The surface this binder covers, on an archaeal bifunctional nuclease family protein, combines a helical stretch rich in aromatic side chains with several strands and their neighbouring loops.

Target sequence: MIESGNVRVNVHGVYLVKTPYGQSPVVVLADSRGRLLPVFIGIAEAASIQVALSKVKPERPGTHDLMVTVFSESSVRVEKVVVIDIKDGIYIGRLHIKVNGTEKVIDARPSDCIAIALRVDAPIFVKEEVMSRYSVTEEYFSKFYTNIENLELG

Starting minibinder, 78 residues: RRLTREERRERRERRLEDFFDDMEEDLEEFMRELIEELREDGEDLSDEDIEEIRRQNRRPFQLMKAQIRRAFRRLFGQ

Folding the sequences together gives this model.
Amino acid sequence: MIESGNVRVNVHGVYLVKTPYGQSPVVVLADSRGRLLPVFIGIAEAASIQVALSKVKPERPGTHDLMVTVFSESSVRVEKVVVIDIKDGIYIGRLHIKVNGTEKVIDARPSDCIAIALRVDAPIFVKEEVMSRYSVTEEYFSKFYTNIENLELG
Amino acid sequence: RRLTREERRERRERRLEDFFDDMEEDLEEFMRELIEELREDGEDLSDEDIEEIRRQNRRPFQLMKAQIRRAFRRLFGQ
């Protein structure tokens, strides 16, 4: 689904990519056309996203859980998140919130955007230009990410 | 004999470069097979079509390399 230059995506999964120096986590976003956008992230962010995907309540709230609580207690609604651009190999995200009827946009890492969106069931988008230029097919993904395994959080 | 700090860095960089070289070879094979499959399926591919296919696959590949390099700099740059 495309909305005014934005493509709606879901989280395909969180994976580990084997490299000569260990494993690098990647979150993969997928649209309805089967395009996959791999986004390399940190291990802490990957764990947070995986917790949100699993729907298992952690013993203690993590940073993203705390942020969502602060939003809820402050009457801040998360409307959507958008991966808008890539600059020098770094993906740029935007968190769209509503505060007392006023829309505000906050620059944020895509990993934080995704972690928050999953917790509050907000839609996740990728700008069409980003998706068209940098997405890969399932076949491409299988070829070059063959050592990718789902992150197991129990 | 114990490796120096410089020798350890050079070994890490060489291993990373070898990893990228291997992936580059896999990318070339992937693109060759893709173009062949499209032709076998009856696609009439011009030289321009072939170049666009190569560009579309190389762009995300170069981004992946940049992101892996960035991740390794964080691991070894502190």
């Amino acid at each position: 689904m495309i909305e005014s230059g934005n493509v709606r995506v879901n989280v395909h999964g969180v994976y580990l990519v084997k490299t000569p120096y260990g494993q690098s986590p990647v979150v993969v976003l997928a649209d309805s056309r089967g395009r996959l956008l791999p986004v390399f992230i940190g291990i802490a962010e990957a764990a947070s996203i995986q917790v949100a995907l699993s729907k298992v309540k952690p013993e203690r709230p993590g940073t993203h859980d705390l942020m969502v609580t602060v939003f809820s207690e402050s009457s801040v609604r998360v409307e959507k998140v958008v991966v808008i651009d890539i600059k020098d190999g770094i993906y740029i995200g935007r968190l769209h919130i509503k505060v007392n009827g006023t829309e505000k946009v906050i620059d944020a890492r895509p990993s934080d955007c995704i972690a928050i969106a999953l917790r509050v069931d907000a839609p996740i988008f990728v700008k069409e230009e980003v998706m068209s230029r940098y997405s890969v097919t399932e076949e491409y993904f299988s070829k070059f990410y063959t050592n990718i395994e789902n992150l197991e959080l129990g | 004999r114990r490796l120096t700090r410089e020798e350890r860095r050079e070994r890490r960089e060489r291993r990373l470069e070898d990893f990228f070289d291997d992936m580059e070879e896999d990318l070339e094979e992937f693109m060759r097979e893709l173009i062949e499959e499209l032709r076998e399926d009856g696609e009439d591919l011009s030289d321009e079509d072939i170049e666009e296919i190569r560009r579309q696959n190389r762009r995300p590949f170069q981004l992946m390399k940049a992101q892996i390099r960035r991740a390794f700099r964080r691991l070894f740059g502190q």

All structures and binding effects here are model predictions, and experiments might show something different.

The binder's first helix runs from the target's P20 and Y21 loop to its helical residues E139, Y140, K143 and F144. The second passes target R133 and Y134, crosses strand residue F40 and returns to Y21. Each design makes its swaps in the running best, initially the starting binder.

Is binding to the target preserved in the R15Y+L27K variant?

Prediction: No, it's greatly reduced. In the first helix, binder R15 lies against target P20 and Y21, and binder L27 against target F144. The variant cannot be placed reliably on the target. A charged lysine beside the F144 ring may be costly, but neither swap is tested alone. Both are dropped.

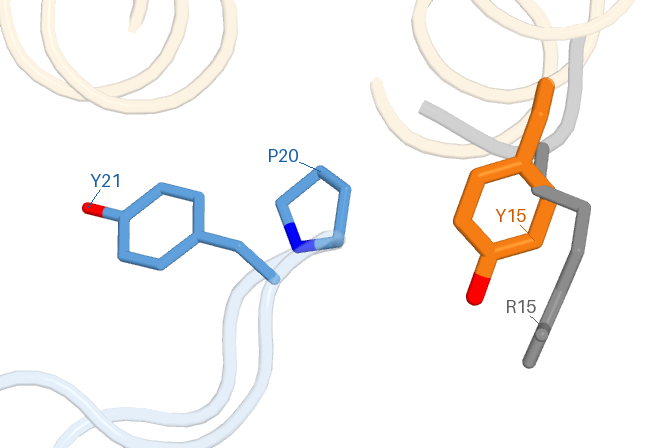
Binder swap R15Y near target P20 and Y21, with the old side chain gray, the new one orange and target residues blue. Only one of the repeated predictions is pictured each time, with dashes for its possible hydrogen bonds; some don't hold up in repeat predictions, and the text doesn't count them.

Does D26E+R59A favour binding or disfavour it?

Prediction: Neither, it seems. The longer acid at binder position 26 still meets target F144. In the second helix, alanine 59 keeps contact with target Y134 but loses arginine's hydrogen bond to the target's R133 backbone. Removing a positive charge near R133 may offset that loss. The running best stays.

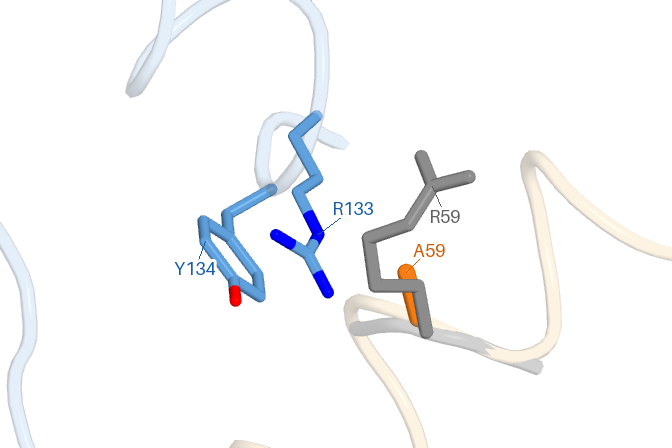
R59A beside target R133 and Y134.

Could you tell me whether R59P+F72Y improves this binder's affinity for the target?

Prediction: No, modelled affinity is about steady. Binder P59 touches target R133 and Y134 without the hydrogen bond or the like charge, and binder Y72 meets target Y21 as phenylalanine does. A few contacts elsewhere fall away at no evident net cost. Neither swap is kept.

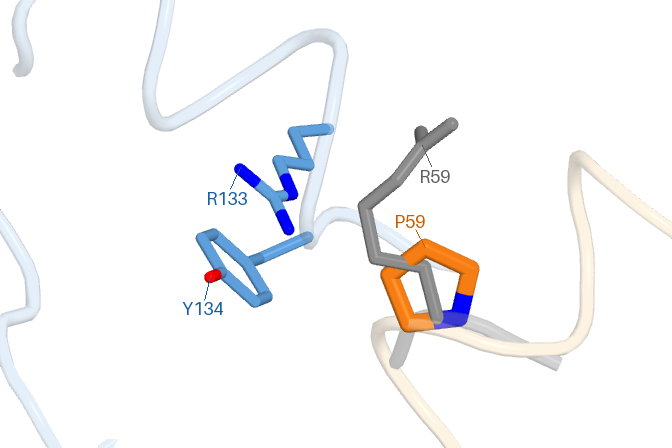
R59P with target R133 and Y134.

Does F30W+R59F compromise recognition of the target?

Prediction: Yes, recognition is severely compromised. Binder F30, in the first helix, sits among target E139, Y140, K143 and F144, whereas tryptophan reaches only Y140 and F144. Binder F59 retains just target Y134, as the tolerated alanine does. That points to a poor fit of the larger ring at 30, though the paired swaps leave room for doubt. Both are discarded.

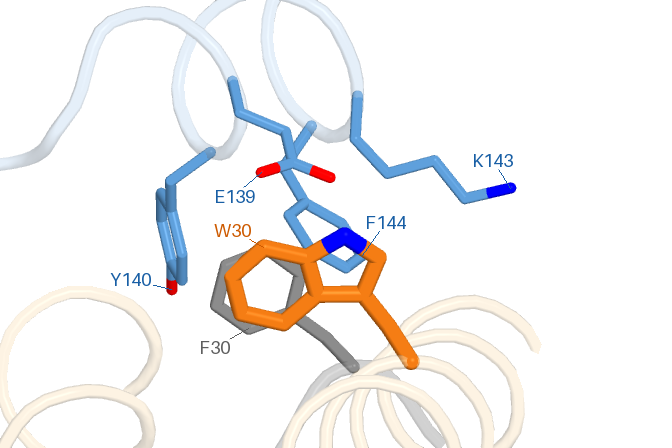
F30W among target E139, Y140, K143 and F144.

Does F61H improve binding, or is it a liability?

Prediction: It improves binding. Binder F61, in the second helix, touches target F144 and hydrogen-bonds to target Y140 through its backbone. Histidine also has a hydrogen bond to Y140 and lies against both rings, so a compact polar ring may suit the space beside the tyrosine. Target F144 also gains contact with binder M64 while losing it with binder M23. This design becomes the running best.

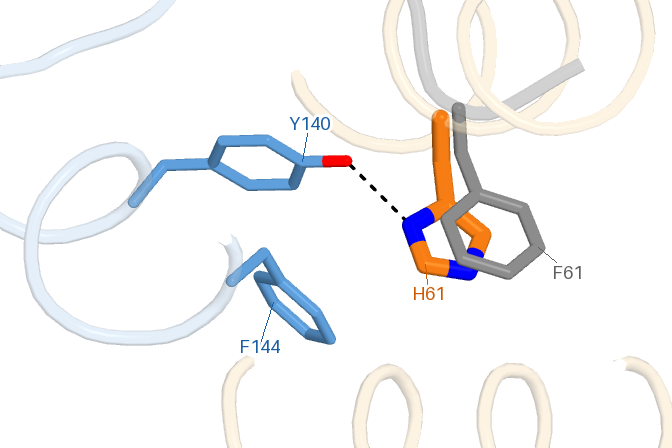
F61H beside target Y140 and F144.

Would you expect E37R to loosen this binder's hold on the target?

Prediction: No, the computed hold is essentially unchanged. Binder E37, in the first helix, lies near the similarly negative target E139, and arginine turns that pairing into a salt bridge. The bridge brings no clear benefit, perhaps because water competes for both charges. The swap is not carried forward.

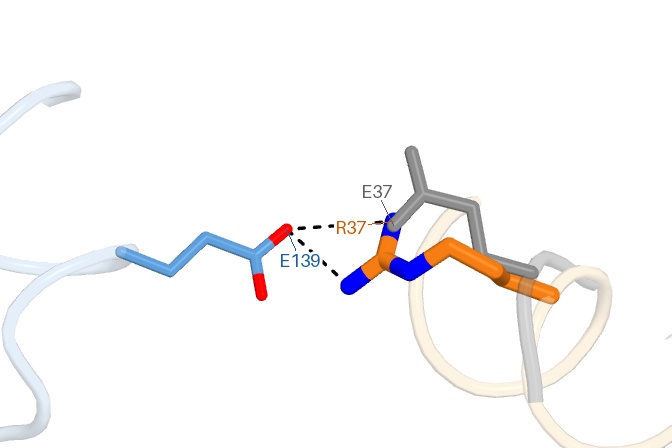
E37R next to target E139.

Is binding preserved in the F30L+L34I variant?

Prediction: No, it's reduced. Leucine at binder position 30 keeps target E139, Y140 and K143 but no longer reaches F144. Binder L34 only grazes target E139, and isoleucine makes no lasting contact. Losing the ring at 30 seems the likelier cause, although it is not isolated. The F61H design remains the running best.

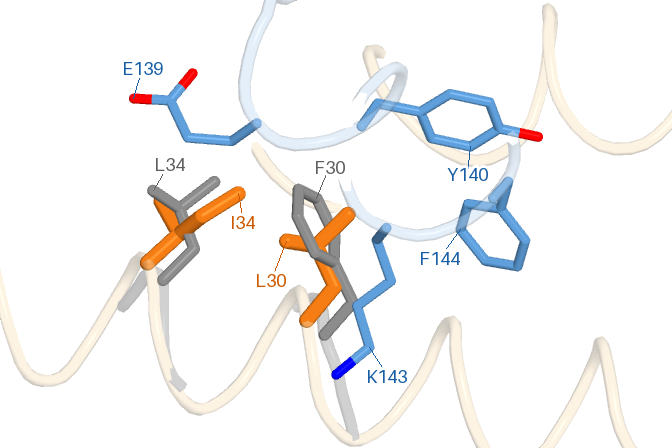
F30L+L34I with target E139, Y140, K143 and F144.

Does H61V favour binding or disfavour it?

Prediction: It strongly disfavours it. Valine still touches target Y140 but loses histidine's hydrogen bond and its contact with target F144. Binder D26, L27 and F30 also lose F144, despite some new contacts elsewhere. The ring at 61 may therefore help seat the first helix against this patch. H61 stays.

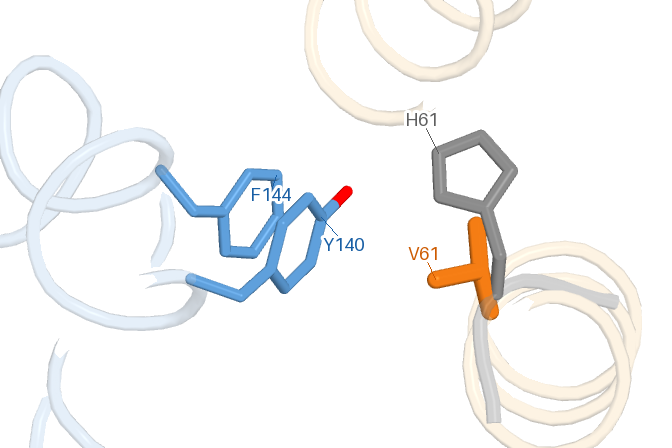
H61V with target Y140 and F144.

Can you say whether Q67V improves affinity for the target?

Prediction: No, modelled affinity drops. In the running best, Q67 of the binder's second helix rests on target F40 and hydrogen-bonds to the backbone of target loop residue G89. Valine keeps F40, but its short nonpolar side chain cannot make that bond, a plausible reason for the drop. Binder L63 and M64 also lose target I86 and F144, respectively. Q67 is retained.

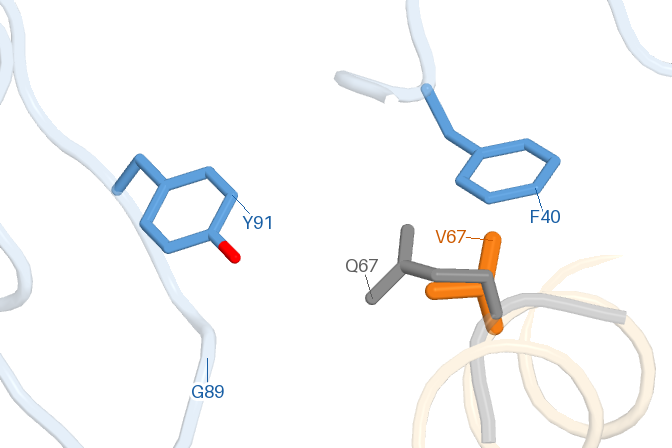
Q67V near target F40, G89 and Y91.

Does F19H+Q62E compromise recognition of the target?

Prediction: No, recognition is about the same. Histidine at binder position 19 lies against target P20 just as phenylalanine does, suggesting that either flat ring can cover the proline. Binder position 62 has no persistent target contact as glutamine or glutamate. The running best is unchanged.

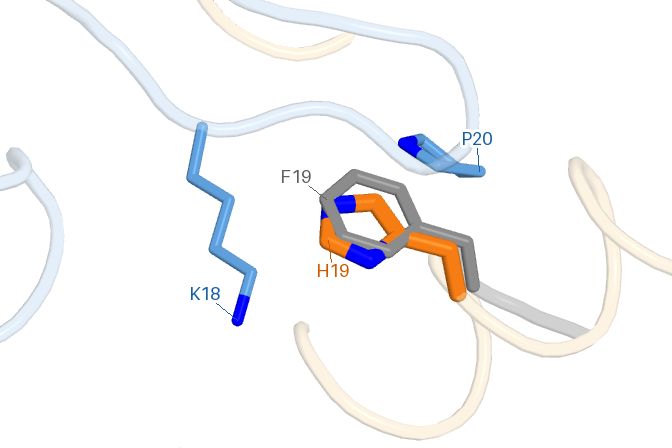
F19H near target K18 and P20.

Does Q67F improve binding, or is it a liability?

Prediction: It's a liability. Phenylalanine meets target F40 but, like valine, lacks the hydrogen bond to target G89. Binder P60 and L63 also lose target Y134 and I86, respectively. An aromatic neighbour for F40 apparently cannot replace glutamine's amide, and the swap is dropped.

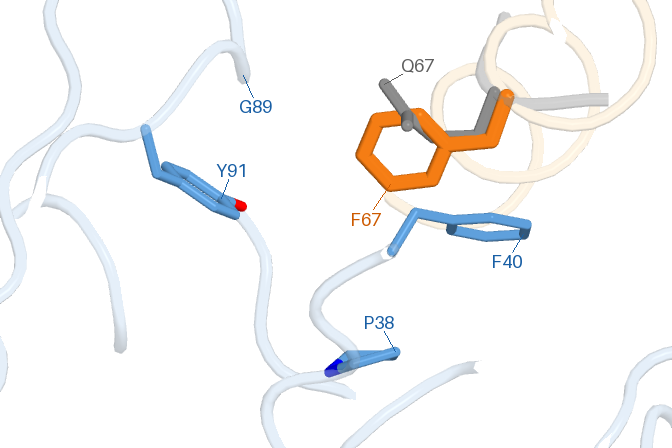
Q67F among target P38, F40, G89 and Y91.

Would you expect Q67W+R70M to loosen the binder's hold?

Prediction: Yes, the computed hold loosens. Tryptophan keeps target F40 without the G89 hydrogen bond, and binder P60 and L63 lose the same contacts as with phenylalanine. Binder R70 touches target I90, while methionine finds no stable partner. Either swap could contribute, but the result fits the other replacements of Q67. Neither is kept.

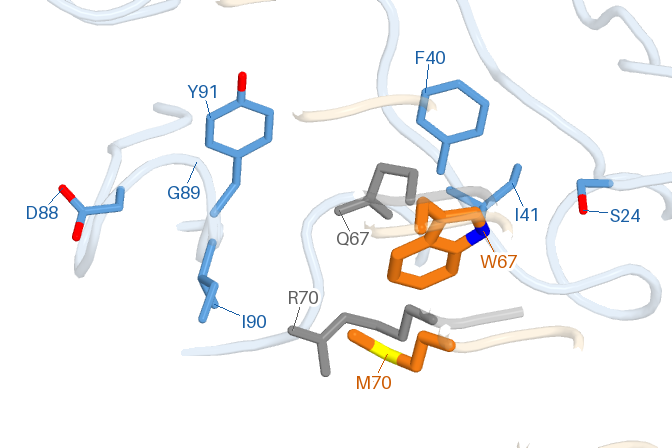
Q67W+R70M with target residues including F40, G89, I90 and Y91.

Is binding to the target preserved with F30E+Q67V?

Prediction: No, it's sharply reduced. Binder F30 ordinarily meets the target's helical patch and binder Q67 reaches target F40 and G89, but this variant has no dependable bound arrangement to inspect. Q67V alone costs less, which suggests further harm from F30E, plausibly from replacing a ring with a negative charge near target E139. The running best stands.

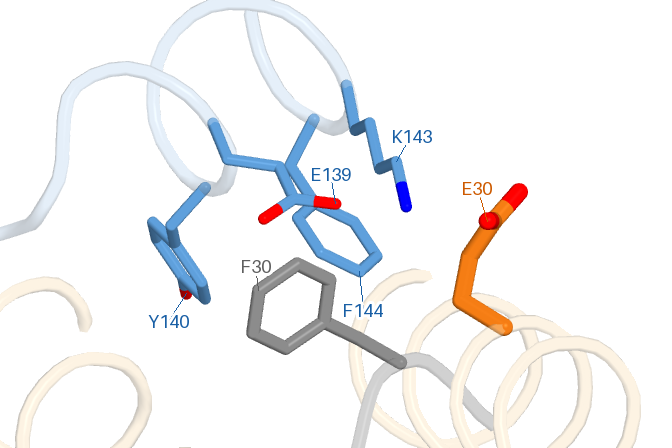
F30E with target E139, Y140, K143 and F144.

Does L16V favour binding or disfavour it?

Prediction: Neither, apparently. Binder L16, in the first helix, touches target Y21. Valine touches both P20 and Y21, and binder F19 gains target T19. These added contacts around the loop bring no clear advantage, so L16 stays.

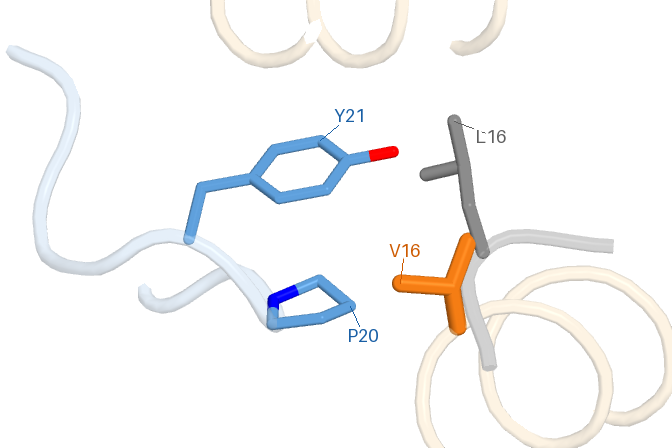
L16V beside target P20 and Y21.

Could you tell me whether F30L+L63Q improves affinity?

Prediction: No, modelled affinity drops steeply. Binder L30 keeps only target E139 and Y140. In the second helix, L63 lies against target I86 and Y134, whereas glutamine trades I86 for G89 and a hydrogen bond to its backbone. Among other shifts, binder L27 loses target F144 and binder M64 loses target F40. The fall exceeds that of F30L+L34I, hinting that position 63 prefers a nonpolar side chain. Both swaps are discarded.

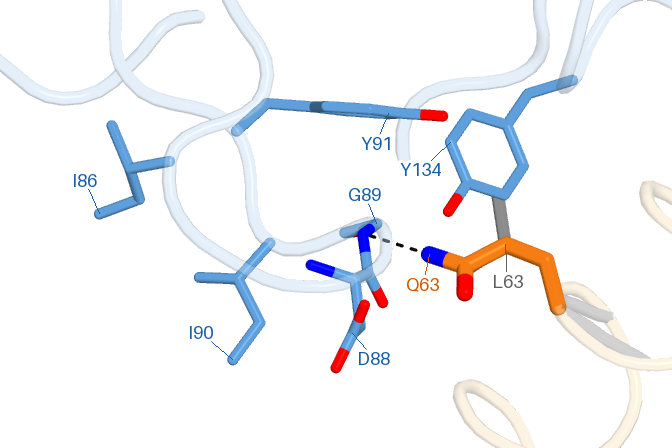
L63Q among target residues including I86, G89 and Y134.

Does M23L+A71V compromise recognition of the target?

Prediction: No, recognition improves. Binder M23 only brushes target F144 in the running best, while leucine settles against the ring. Binder position 71 makes just glancing contact with target S24 as either alanine or valine. Closer nonpolar packing at 23 is a reasonable explanation, but neither swap can be credited alone. The gain comes even though binder R59 loses its hydrogen bond to target R133 and binder L63 loses target I86. Both swaps are kept.

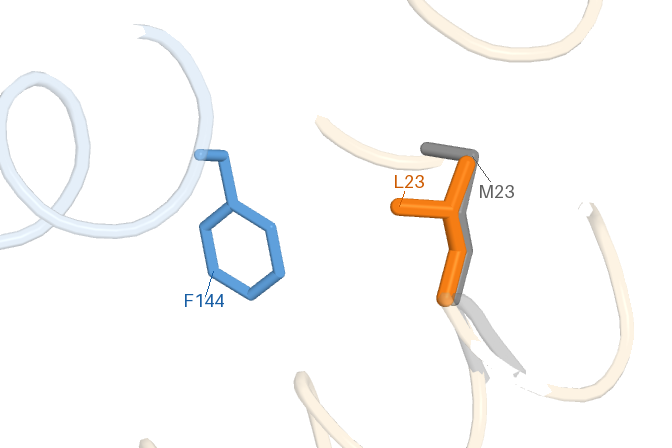
M23L beside target F144.

The best design overall is M23L+F61H+A71V, which is predicted to bind far better than the start and has a confidently modelled interface.

Final sequence: RRLTREERRERRERRLEDFFDDLEEDLEEFMRELIEELREDGEDLSDEDIEEIRRQNRRPHQLMKAQIRRVFRRLFGQ

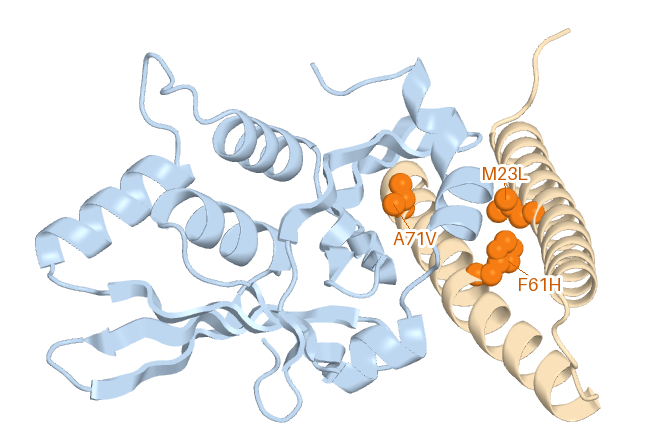
The whole final complex, with the target pale blue, the binder pale orange and the side chains of M23L+F61H+A71V as orange spheres.

The predictions favour a binder that closely surrounds target Y140 and F144. On the binder, that means phenylalanine at 30, a hydrogen-bonding histidine ring at 61 and leucines at 23 and 27, with L23 tested only alongside V71. Along the second helix, nonpolar L63, M64 and I68 cover the area around target Y134 and F40. Glutamine at 67 is favoured over every nonpolar replacement tried, possibly because it can reach the target's G89 backbone, although that bond is not a consistent feature of the models. Binder R12, F19, F72 and F76 cover the target's P20 and Y21 loop.

The predictions leave some freedom at binder positions 16, 19, 26, 37, 59, 62 and 72, and an added salt bridge or extra loop contact need not help. They argue against valine at 61 and valine or aromatic rings at 67. With less certainty, because the swaps come in pairs, they also argue against resizing or charging F30, making L63 polar, and combining tyrosine at 15 with lysine at 27.